# Reviewing a minibinder for an archaeal CYTH domain protein

The binder covered a largely helical surface on an archaeal CYTH domain-containing protein. An early helix supplied small, aliphatic and basic side chains, with a later helix, a polar loop and nearby strands completing the site. The binder was a 94-residue miniprotein that approached it with strands and loops.

Target sequence: MNELELFVSLKVPDNVAITAFHTLHKLGYHNLKNLERSDYYKFKFSGDKNQFQKKISKVDILVNANKHKFSFNLETDNQDKKTSVLVQDINHNQNLLKTLKERLDFKNLRNVEKGILWTMYFGGNANAKAIATDITKSLLMNENYQKYKII

Starting binder: DLRIPLKPNAEYKAMLLNGNNLYRVSVKETEDGETLITVEADEIHEGDTVFLDVRDLDTGEDMDYLAKVKSPEEPAKHKWVLRVRVLKAAPRDQ

Predicted complex (target, then binder):
Amino acid sequence: MNELELFVSLKVPDNVAITAFHTLHKLGYHNLKNLERSDYYKFKFSGDKNQFQKKISKVDILVNANKHKFSFNLETDNQDKKTSVLVQDINHNQNLLKTLKERLDFKNLRNVEKGILWTMYFGGNANAKAIATDITKSLLMNENYQKYKII
Amino acid sequence: DLRIPLKPNAEYKAMLLNGNNLYRVSVKETEDGETLITVEADEIHEGDTVFLDVRDLDTGEDMDYLAKVKSPEEPAKHKWVLRVRVLKAAPRDQ
Repeated sequence: MNELELFVSLKVPDNVAITAFHTLHKLGYHNLKNLERSDYYKFKFSGDKNQFQKKISKVDILVNANKHKFSFNLETDNQDKKTSVLVQDINHNQNLLKTLKERLDFKNLRNVEKGILWTMYFGGNANAKAIATDITKSLLMNENYQKYKII
Repeated sequence: DLRIPLKPNAEYKAMLLNGNNLYRVSVKETEDGETLITVEADEIHEGDTVFLDVRDLDTGEDMDYLAKVKSPEEPAKHKWVLRVRVLKAAPRDQ
């Protein structure tokens, strides 16, 4: 059983992320230096990973080639002062999985997770995970129906 | 309770940030002094934490509020009417 993560973001400036960043500054989070937003997908599937990877990057409902850039790797270089927080609905529907399997012929696909990845860049602050948690709970999620994790 | 001081005959440009979504919204004051927000959106949930930016179009003044969504109703598909409980007013720019 193979897994693949897909990160999709806008080619142009992301007004939602820009507005959220300025909002967080207005709310007093001045140690936040930058804020980025991506769509997040995680696939569980059988069969060849390279073939799956090639096929999935061409699915227009996930990646619109005119509007989006994508990556299969979160940049894991810990030299940058960044903290990524994934926000997901607790109870997400299976419509994407059904569409991929039934309409787009991903027969070996077993599961799809999706969410929003917020990447937060802090200046030399040892409390980055705690501040990222506070930001997420205060503005970026509704704890009644969503969950988060730091990755 | 903090209230948003809307003038009866003024026009406003308002933006609502709700998690992953940024909306242009309409705002007006109800007879009981609450703020009624109308927005075109897929989903709005009770208790959503939102940031509301309201600009008075006559004066150019911005008012910014952190709030919780209350009493969201969808009278037509993707047409939402909601109220907010204001948590705090954000400090104005220096």

All structures were predicted, and every effect on binding was judged from those models rather than measured. Each round modified the parent sequence, meaning the best design up to that point. Substitutions always refer to the binder.

## The face of the early helix

Round 1 combined p.Leu17Ile, p.Leu22Ala, p.Phe51Arg and p.Asp64Trp. Binder Leu17 had rested on target Thr19, Ala20, Thr23 and Leu139, and Leu22 on Thr19. Phe51 had covered target Thr23, Lys26 and Leu27, while Asp64 formed a salt bridge with Lys26. Honestly, the mutant looked like a big step backward in the prediction. No reliable pose emerged. Removing an acid and adding an arginine beside the target's lysine may have been unfavorable.

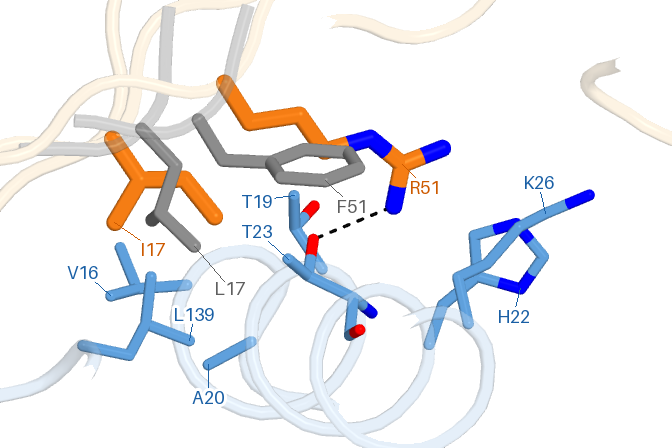
The p.Leu17Ile and p.Phe51Arg sites near target Thr19, Ala20, Thr23 and Lys26, with old side chains gray, new ones orange and target residues blue. Here and below, any dashes link polar atoms that lie close in one sampled model; the text follows the consensus of the predictions, so the two can differ.

Round 2 introduced p.Asn20Ile, p.Leu22Thr, p.Glu46Thr and p.Leu66Trp. Binder Asn20 had hydrogen-bonded to target Arg37 and touched Ile116, and Glu46 had a backbone hydrogen bond to Asn142. Leu22 and Leu66 had leaned on target Thr19 and Leu27, respectively. The set appeared to impair predicted binding severely, and the model could not place the binder with confidence. Isoleucine lacks asparagine's hydrogen-bonding side chain, and tryptophan may have been too bulky, but neither was tested alone.

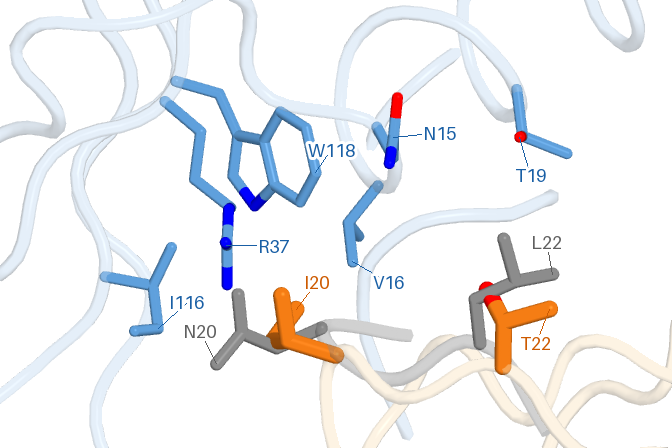
The p.Asn20Ile and p.Leu22Thr sites near target Val16, Thr19, Arg37 and Ile116.

Round 3 brought p.Phe51His, p.Asp53Ile, p.Pro75Val and p.Ala90Leu. Binder Phe51 had lain across target Thr23, Lys26 and Leu27. Asp53 and Ala90 had only grazed Lys26, and Pro75 had no lasting contact. The variant gained predicted affinity and became the parent sequence. His51 hydrogen-bonded to target Thr23 while still lying against it and Lys26. Binder Leu90 and Pro91 also settled against Lys26, with Pro91 adding a backbone hydrogen bond; Ile53 and Val75 made no steady contact. A polar ring plausibly suited the threonine hydroxyl, and leucine the lysine's hydrocarbon stem, though the credit belonged to the whole set.

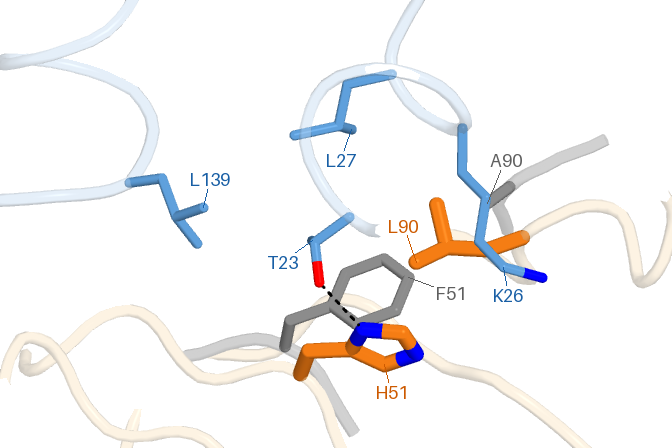
The p.Phe51His and p.Ala90Leu sites beside target Thr23, Lys26 and Leu27.

## The turn near target Trp118 and the binder's tail

Round 4 tried p.Gly19Ala, p.Asn21Ala, p.Thr30Val and p.Glu46Lys. Binder Gly19 had brushed target Val16, Trp118 and Leu139, Asn21 had brushed Val16, and Thr30 had no regular partner. Glu46 had made the backbone bond to target Asn142. This variant was predicted to be a much weaker binder than the parent sequence. Lys46 made backbone bonds to target Asn142 and Asn144, but the pose shifted. Ala19 lost touch with the target, Leu17 left target Thr19 and Ala20, and Pro91 lost its bond to Lys26. Those losses probably outweighed the added bond.

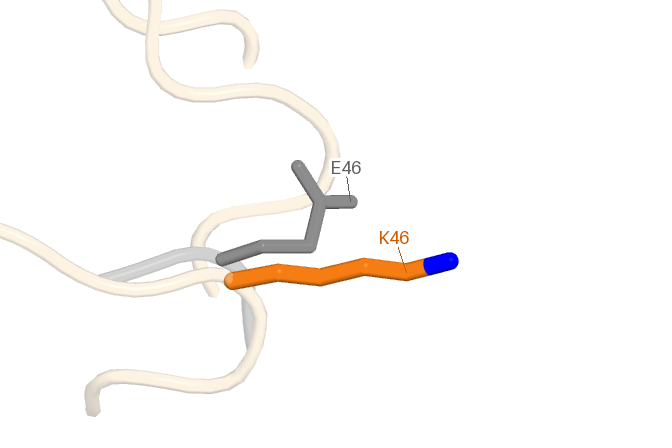
The p.Glu46Lys site, with no target residue close enough to draw.

Round 5 applied p.Gly19Met, p.Asn20Gln, p.Leu22Met and p.Pro91Phe. Beside the lightly engaged Gly19, binder Asn20 had bonded to target Arg37, Leu22 had touched Thr19, and Pro91 had held Lys26. Against the target, these made for a far worse binder in the model. Met19 reached target Trp118, Leu139 and Leu140, but Gln20 and Met22 made only glancing contacts. Phe91 let go of target Lys26, and Leu17 came off Ala20. The new hydrophobic contact apparently could not repay the lost hydrogen bonds and packing.

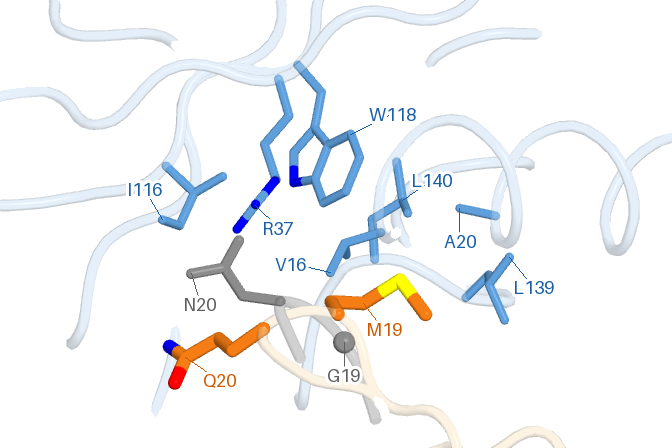
The p.Gly19Met and p.Asn20Gln sites near target Arg37, Trp118, Leu139 and Leu140.

Round 6 tested p.Asp93Glu alone, at a tail position that had just skimmed target Lys26. Honestly, the mutant looked like a wash in the prediction, and the parent sequence stayed. Glu93 skimmed the same lysine, suggesting that a longer acid offered nothing extra.

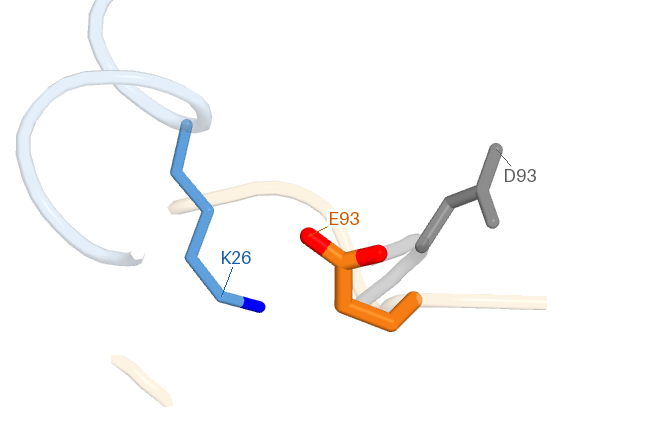
The p.Asp93Glu site beside target Lys26.

Round 7 isolated p.Gly19Ala, where the glycine had lightly touched target Val16, Trp118 and Leu139. It appeared to improve predicted binding and joined the parent sequence. Ala19 made faint contacts with target Val16, Arg37, Ile116, Trp118 and Leu140. Binder Leu17 gained packing against Val16, while Asn20 loosened from Ile116. The methyl group may have steadied the turn or adjusted its seating. The loss in round 4 therefore seemed to arise from the accompanying substitutions, or their combination with this one.

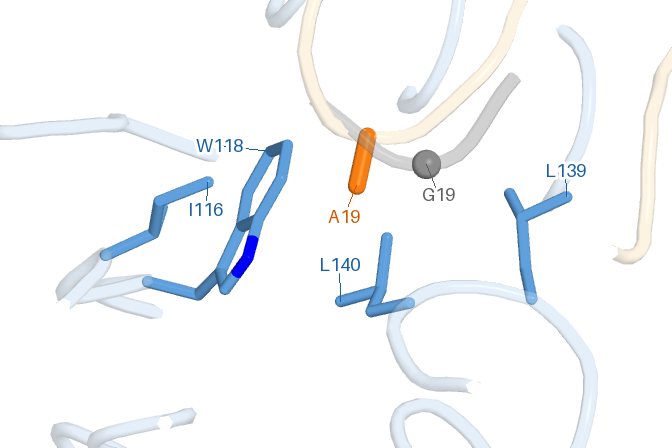
The p.Gly19Ala site near target Ile116, Trp118, Leu139 and Leu140.

## The polar rim and the binder's first strand

Round 8 combined p.His45Ala, p.Glu46Arg, p.Asp64Thr and p.Lys77Pro. Binder His45 had lain against target Tyr145, Glu46 had bonded to Asn142, and Asp64 had paired with Lys26. Lys77 had no steady contact. The variant lost a great deal of predicted affinity and had no dependable pose. Giving up both a ring contact and a salt bridge was a plausible cause, and proline may also have strained the binder's loop.

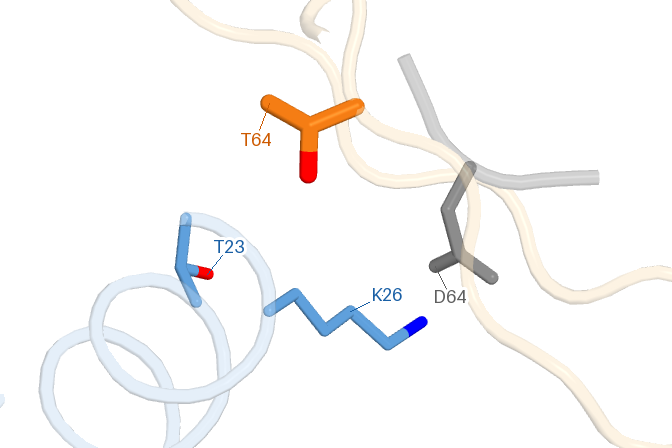
The p.Asp64Thr site near target Thr23 and Lys26.

Round 9 introduced p.Leu17Met, p.Leu22Ile, p.Asp48Lys and p.Leu90Tyr. Binder Leu17 had sat on target Val16, Thr19 and Ala20, with Leu22 grazing the first two. Asp48 had hydrogen-bonded to target Asn142, and Leu90 had covered Lys26 and Leu27. The variant was computed to bind far more weakly than the parent sequence. Its placement was too uncertain to read contacts from, though reshaping both leucine patches while reversing a charge could have undone the fit.

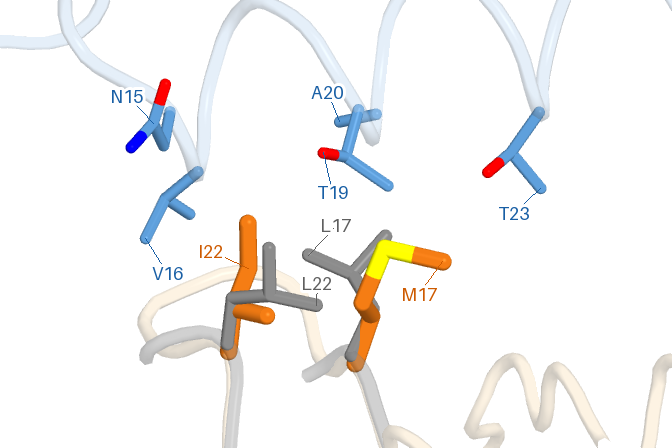
The p.Leu17Met and p.Leu22Ile sites near target Val16, Thr19 and Ala20, with the variant laid onto the earlier design's pose.

Round 10 brought p.Leu17Arg, p.Asn18Lys, p.Gly47Tyr and p.Lys88Arg. Binder Leu17 had rested on the early helix, while Asn18, Gly47 and Lys88 had only brushed target Val16, Asn142 and Leu27, respectively. Against the target, these made for a much worse predicted binder. Arg17 lay on target Thr19, Ala20 and Leu139 but missed Val16, and Lys18 made no steady contact. Tyr47 stayed marginal, although Arg88 reached target Leu27 and Asn20 regained Ile116. Placing a charge on a largely nonpolar patch may have been costly.

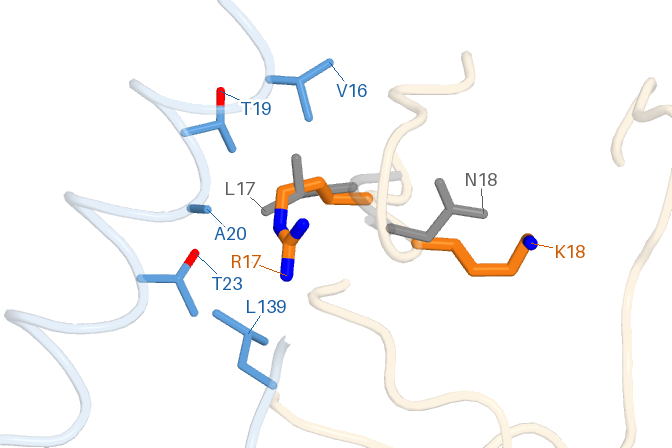
The p.Leu17Arg and p.Asn18Lys sites near target Val16, Thr19, Ala20 and Leu139.

Round 11 tested only p.Asn18His, at a residue that had scarcely touched target Val16. Honestly, the mutant looked like a major step backward in the model, with no trustworthy pose. So slight a contact did not explain the result. Asparagine may have supported the shape of the adjoining binder turn.

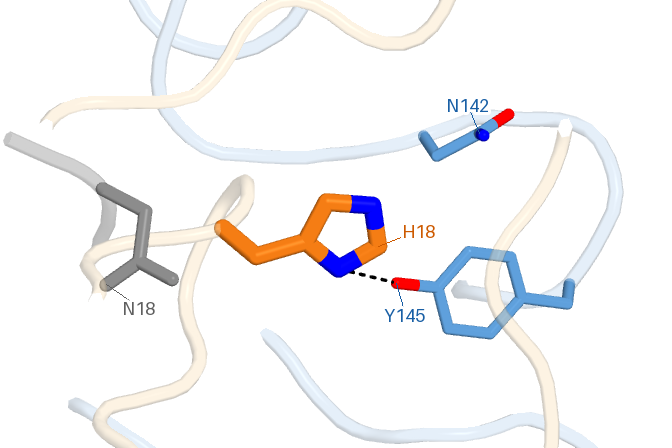
The p.Asn18His site, with target Asn142 and Tyr145 drawn.

Round 12 tried p.Ala19Leu, p.Leu22Gln, p.His51Gln and p.Asp93Gln. Binder Ala19 had lightly met the patch around target Trp118, and Leu22 had grazed Val16 and Thr19. His51 had bonded to target Thr23, and in this parent sequence Asp93 had formed a salt bridge with Lys26. The set appeared to impair predicted binding badly. Gln51 kept the hydrogen bond without the packing, Gln93 simply leaned on Lys26, and Gln22 brushed target Asn15. Leu19 found no steady partner, and Leu17 lost target Val16 and Ala20, perhaps because the enlarged turn no longer seated well.

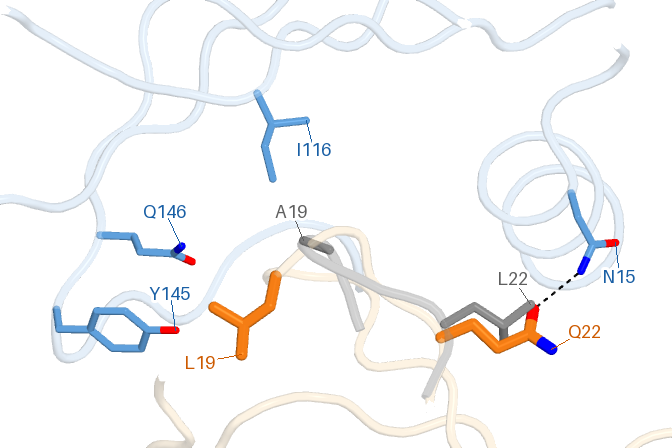
The p.Ala19Leu and p.Leu22Gln sites near target Asn15, Ile116 and Tyr145, with the old binder laid onto the new pose.

Round 13 applied p.Asn18Phe, p.Asn20Glu, p.Leu22Ala and p.Asp93Asn. Binder Asn18, Asn20 and Leu22 had all skimmed target Val16, with Asn20 also near Arg37 and Ile116 and Leu22 near Thr19. Asp93 had paired with target Lys26. The variant lost predicted affinity heavily and gave no convincing pose. Replacing Asn18 was a reasonable suspect after round 11, though the other substitutions could have contributed.

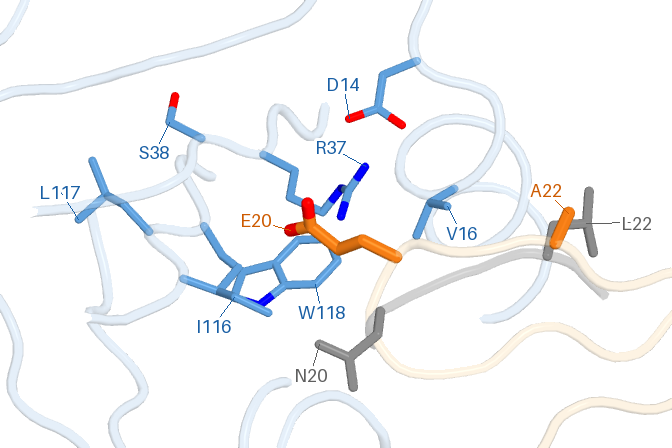
The p.Asn20Glu and p.Leu22Ala sites near target Val16, Arg37 and Ile116, with the variant laid onto the earlier design's pose.

## Contacts around target Lys26 and Asn142

Round 14 combined p.Leu17Asp, p.Asp48Glu, p.Asp64Glu and p.Leu66Ala. Binder Leu17 and Leu66 had packed against the early helix, while Asp48 and Asp64 had engaged target Asn142 and Lys26, respectively. This variant was predicted to be far weaker than the parent sequence. It adopted a different pose, in which none of the new residues held a steady contact. Stripping away both leucines probably removed packing that had located the binder.

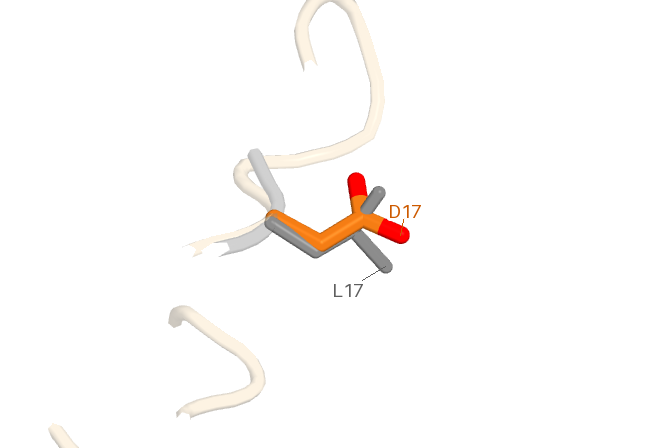
The p.Leu17Asp site, with the old binder laid onto the new pose and no target residue close enough to draw.

Round 15 introduced p.Leu22Ile, p.His45Phe, p.Gly47Asn and p.Asp48Asn. Binder Leu22 had grazed target Val16 and Thr19, and His45 had met Tyr145. Gly47 had brushed target Asn142, to which Asp48 hydrogen-bonded. Against the target, these made for a far worse binder in the prediction, with no settled pose. The swaps were fairly conservative, but together they may have distorted the segment facing the target's loop.

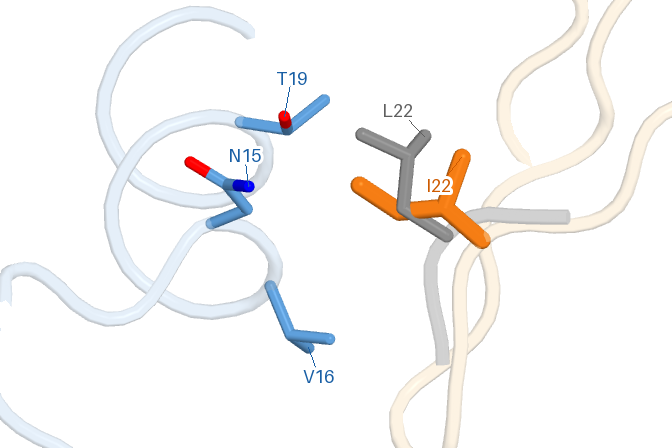
The p.Leu22Ile site near target Asn15, Val16 and Thr19.

Round 16 brought p.Asn21Trp, p.Leu22Ile, p.His51Asp and p.Arg92Trp. Binder Asn21 and Leu22 had lightly touched target Val16, His51 had bonded to Thr23, and Arg92 had skimmed Lys26. Honestly, the modelled mutant looked like a large step backward. Asp51 preserved the Thr23 contacts, and both tryptophans stayed peripheral. Ile22 packed against target Asn15 and Val16, and Ala19 against Trp118 and Leu140. However, Leu17 lost target Val16 and Ala20, and Pro91 lost its bond to Lys26, which likely mattered more.

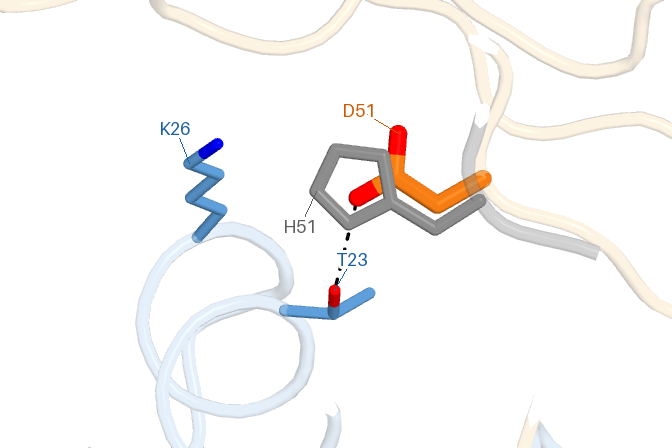
The p.His51Asp site beside target Thr23 and Lys26.

Round 17 tested p.Asp93Glu on the current parent sequence, whose aspartate had a salt bridge to target Lys26. It appeared to have essentially no effect on predicted binding and was not kept. Glu93 only grazed the lysine, suggesting that this bridge contributed little.

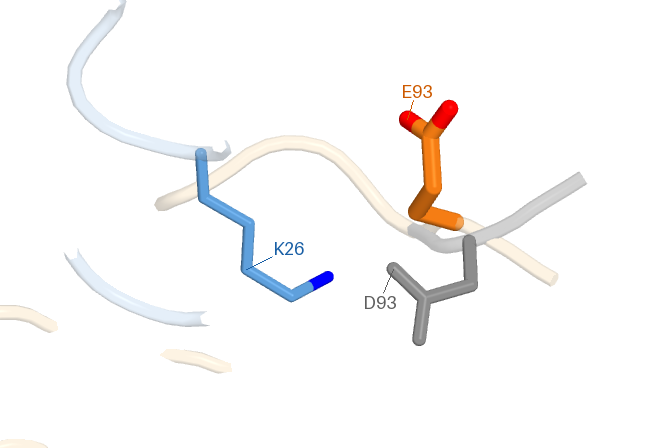
The p.Asp93Glu site near target Lys26.

Round 18 tried p.Asn20Gly, p.His45Ala, p.His51Tyr and p.Val86Ala. Binder Asn20 had brushed target Val16, Arg37 and Ile116, His45 had met Tyr145, and His51 had bonded to Thr23. Val86 had no lasting contact. The variant lost much predicted affinity. In a shifted pose, Gly20 bonded backbone to backbone with target Leu139, Ala45 still touched Tyr145, and Tyr51 hydrogen-bonded to Lys26 instead of Thr23. Leu17 slid from target Val16 and Thr19 toward Thr23 and Leu139, and Glu46 lost its bond to Asn142. The new contacts seemed a poor exchange for the original seating.

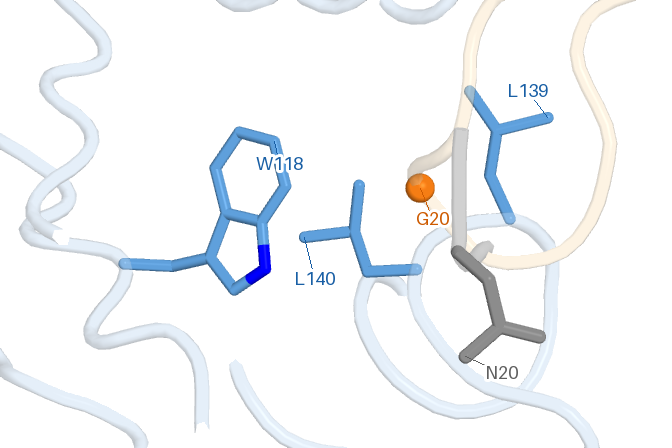
The p.Asn20Gly site near target Trp118, Leu139 and Leu140, with the old binder laid onto the new pose.

## The whole interface

The best design came from round 7 and carried p.Gly19Ala, p.Phe51His, p.Asp53Ile, p.Pro75Val and p.Ala90Leu. It was predicted to bind far better than the starting design, with a confidently modelled interface.

Final binder: DLRIPLKPNAEYKAMLLNANNLYRVSVKETEDGETLITVEADEIHEGDTVHLIVRDLDTGEDMDYLAKVKSPEEVAKHKWVLRVRVLKALPRDQ

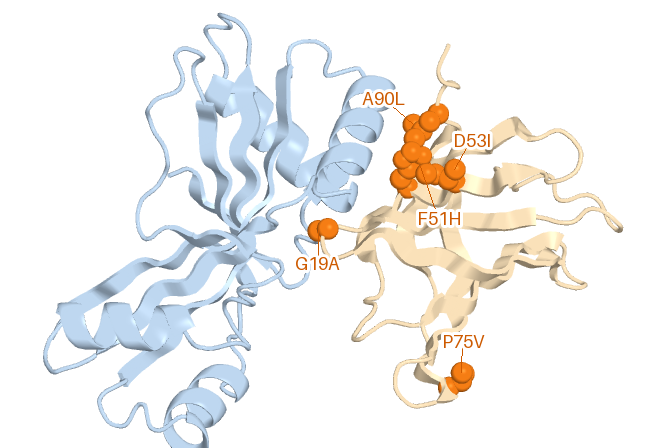
The final complex, with the target pale blue, the binder pale orange and side chains that differ from the start as orange spheres.

The predictions favored aliphatic packing along the target's early helix: binder Leu17 on Val16, Thr19 and Ala20, Leu66 on Leu27, and Leu90 on Lys26 and Leu27. The favored design met target Thr23 with His51, which both packed and hydrogen-bonded. It held target Lys26 through Pro91 and the acids Asp64 and Asp93, with glutamate serving about equally at position 93. At the other edge, binder His45 met target Tyr145, Thr49 met Leu139, and the Glu46 backbone and Asp48 bonded to Asn142.

The clearest single-position preferences were alanine over glycine at binder position 19 and asparagine over histidine at 18. Other preferences rested on grouped substitutions and were less certain. With that caveat, the predictions argued against charge at binder position 17, large side chains at 18 or 19, and reworking the segment from 45 to 48. Above all, they disfavored new contacts that came at the cost of Leu17's seat on the target helix.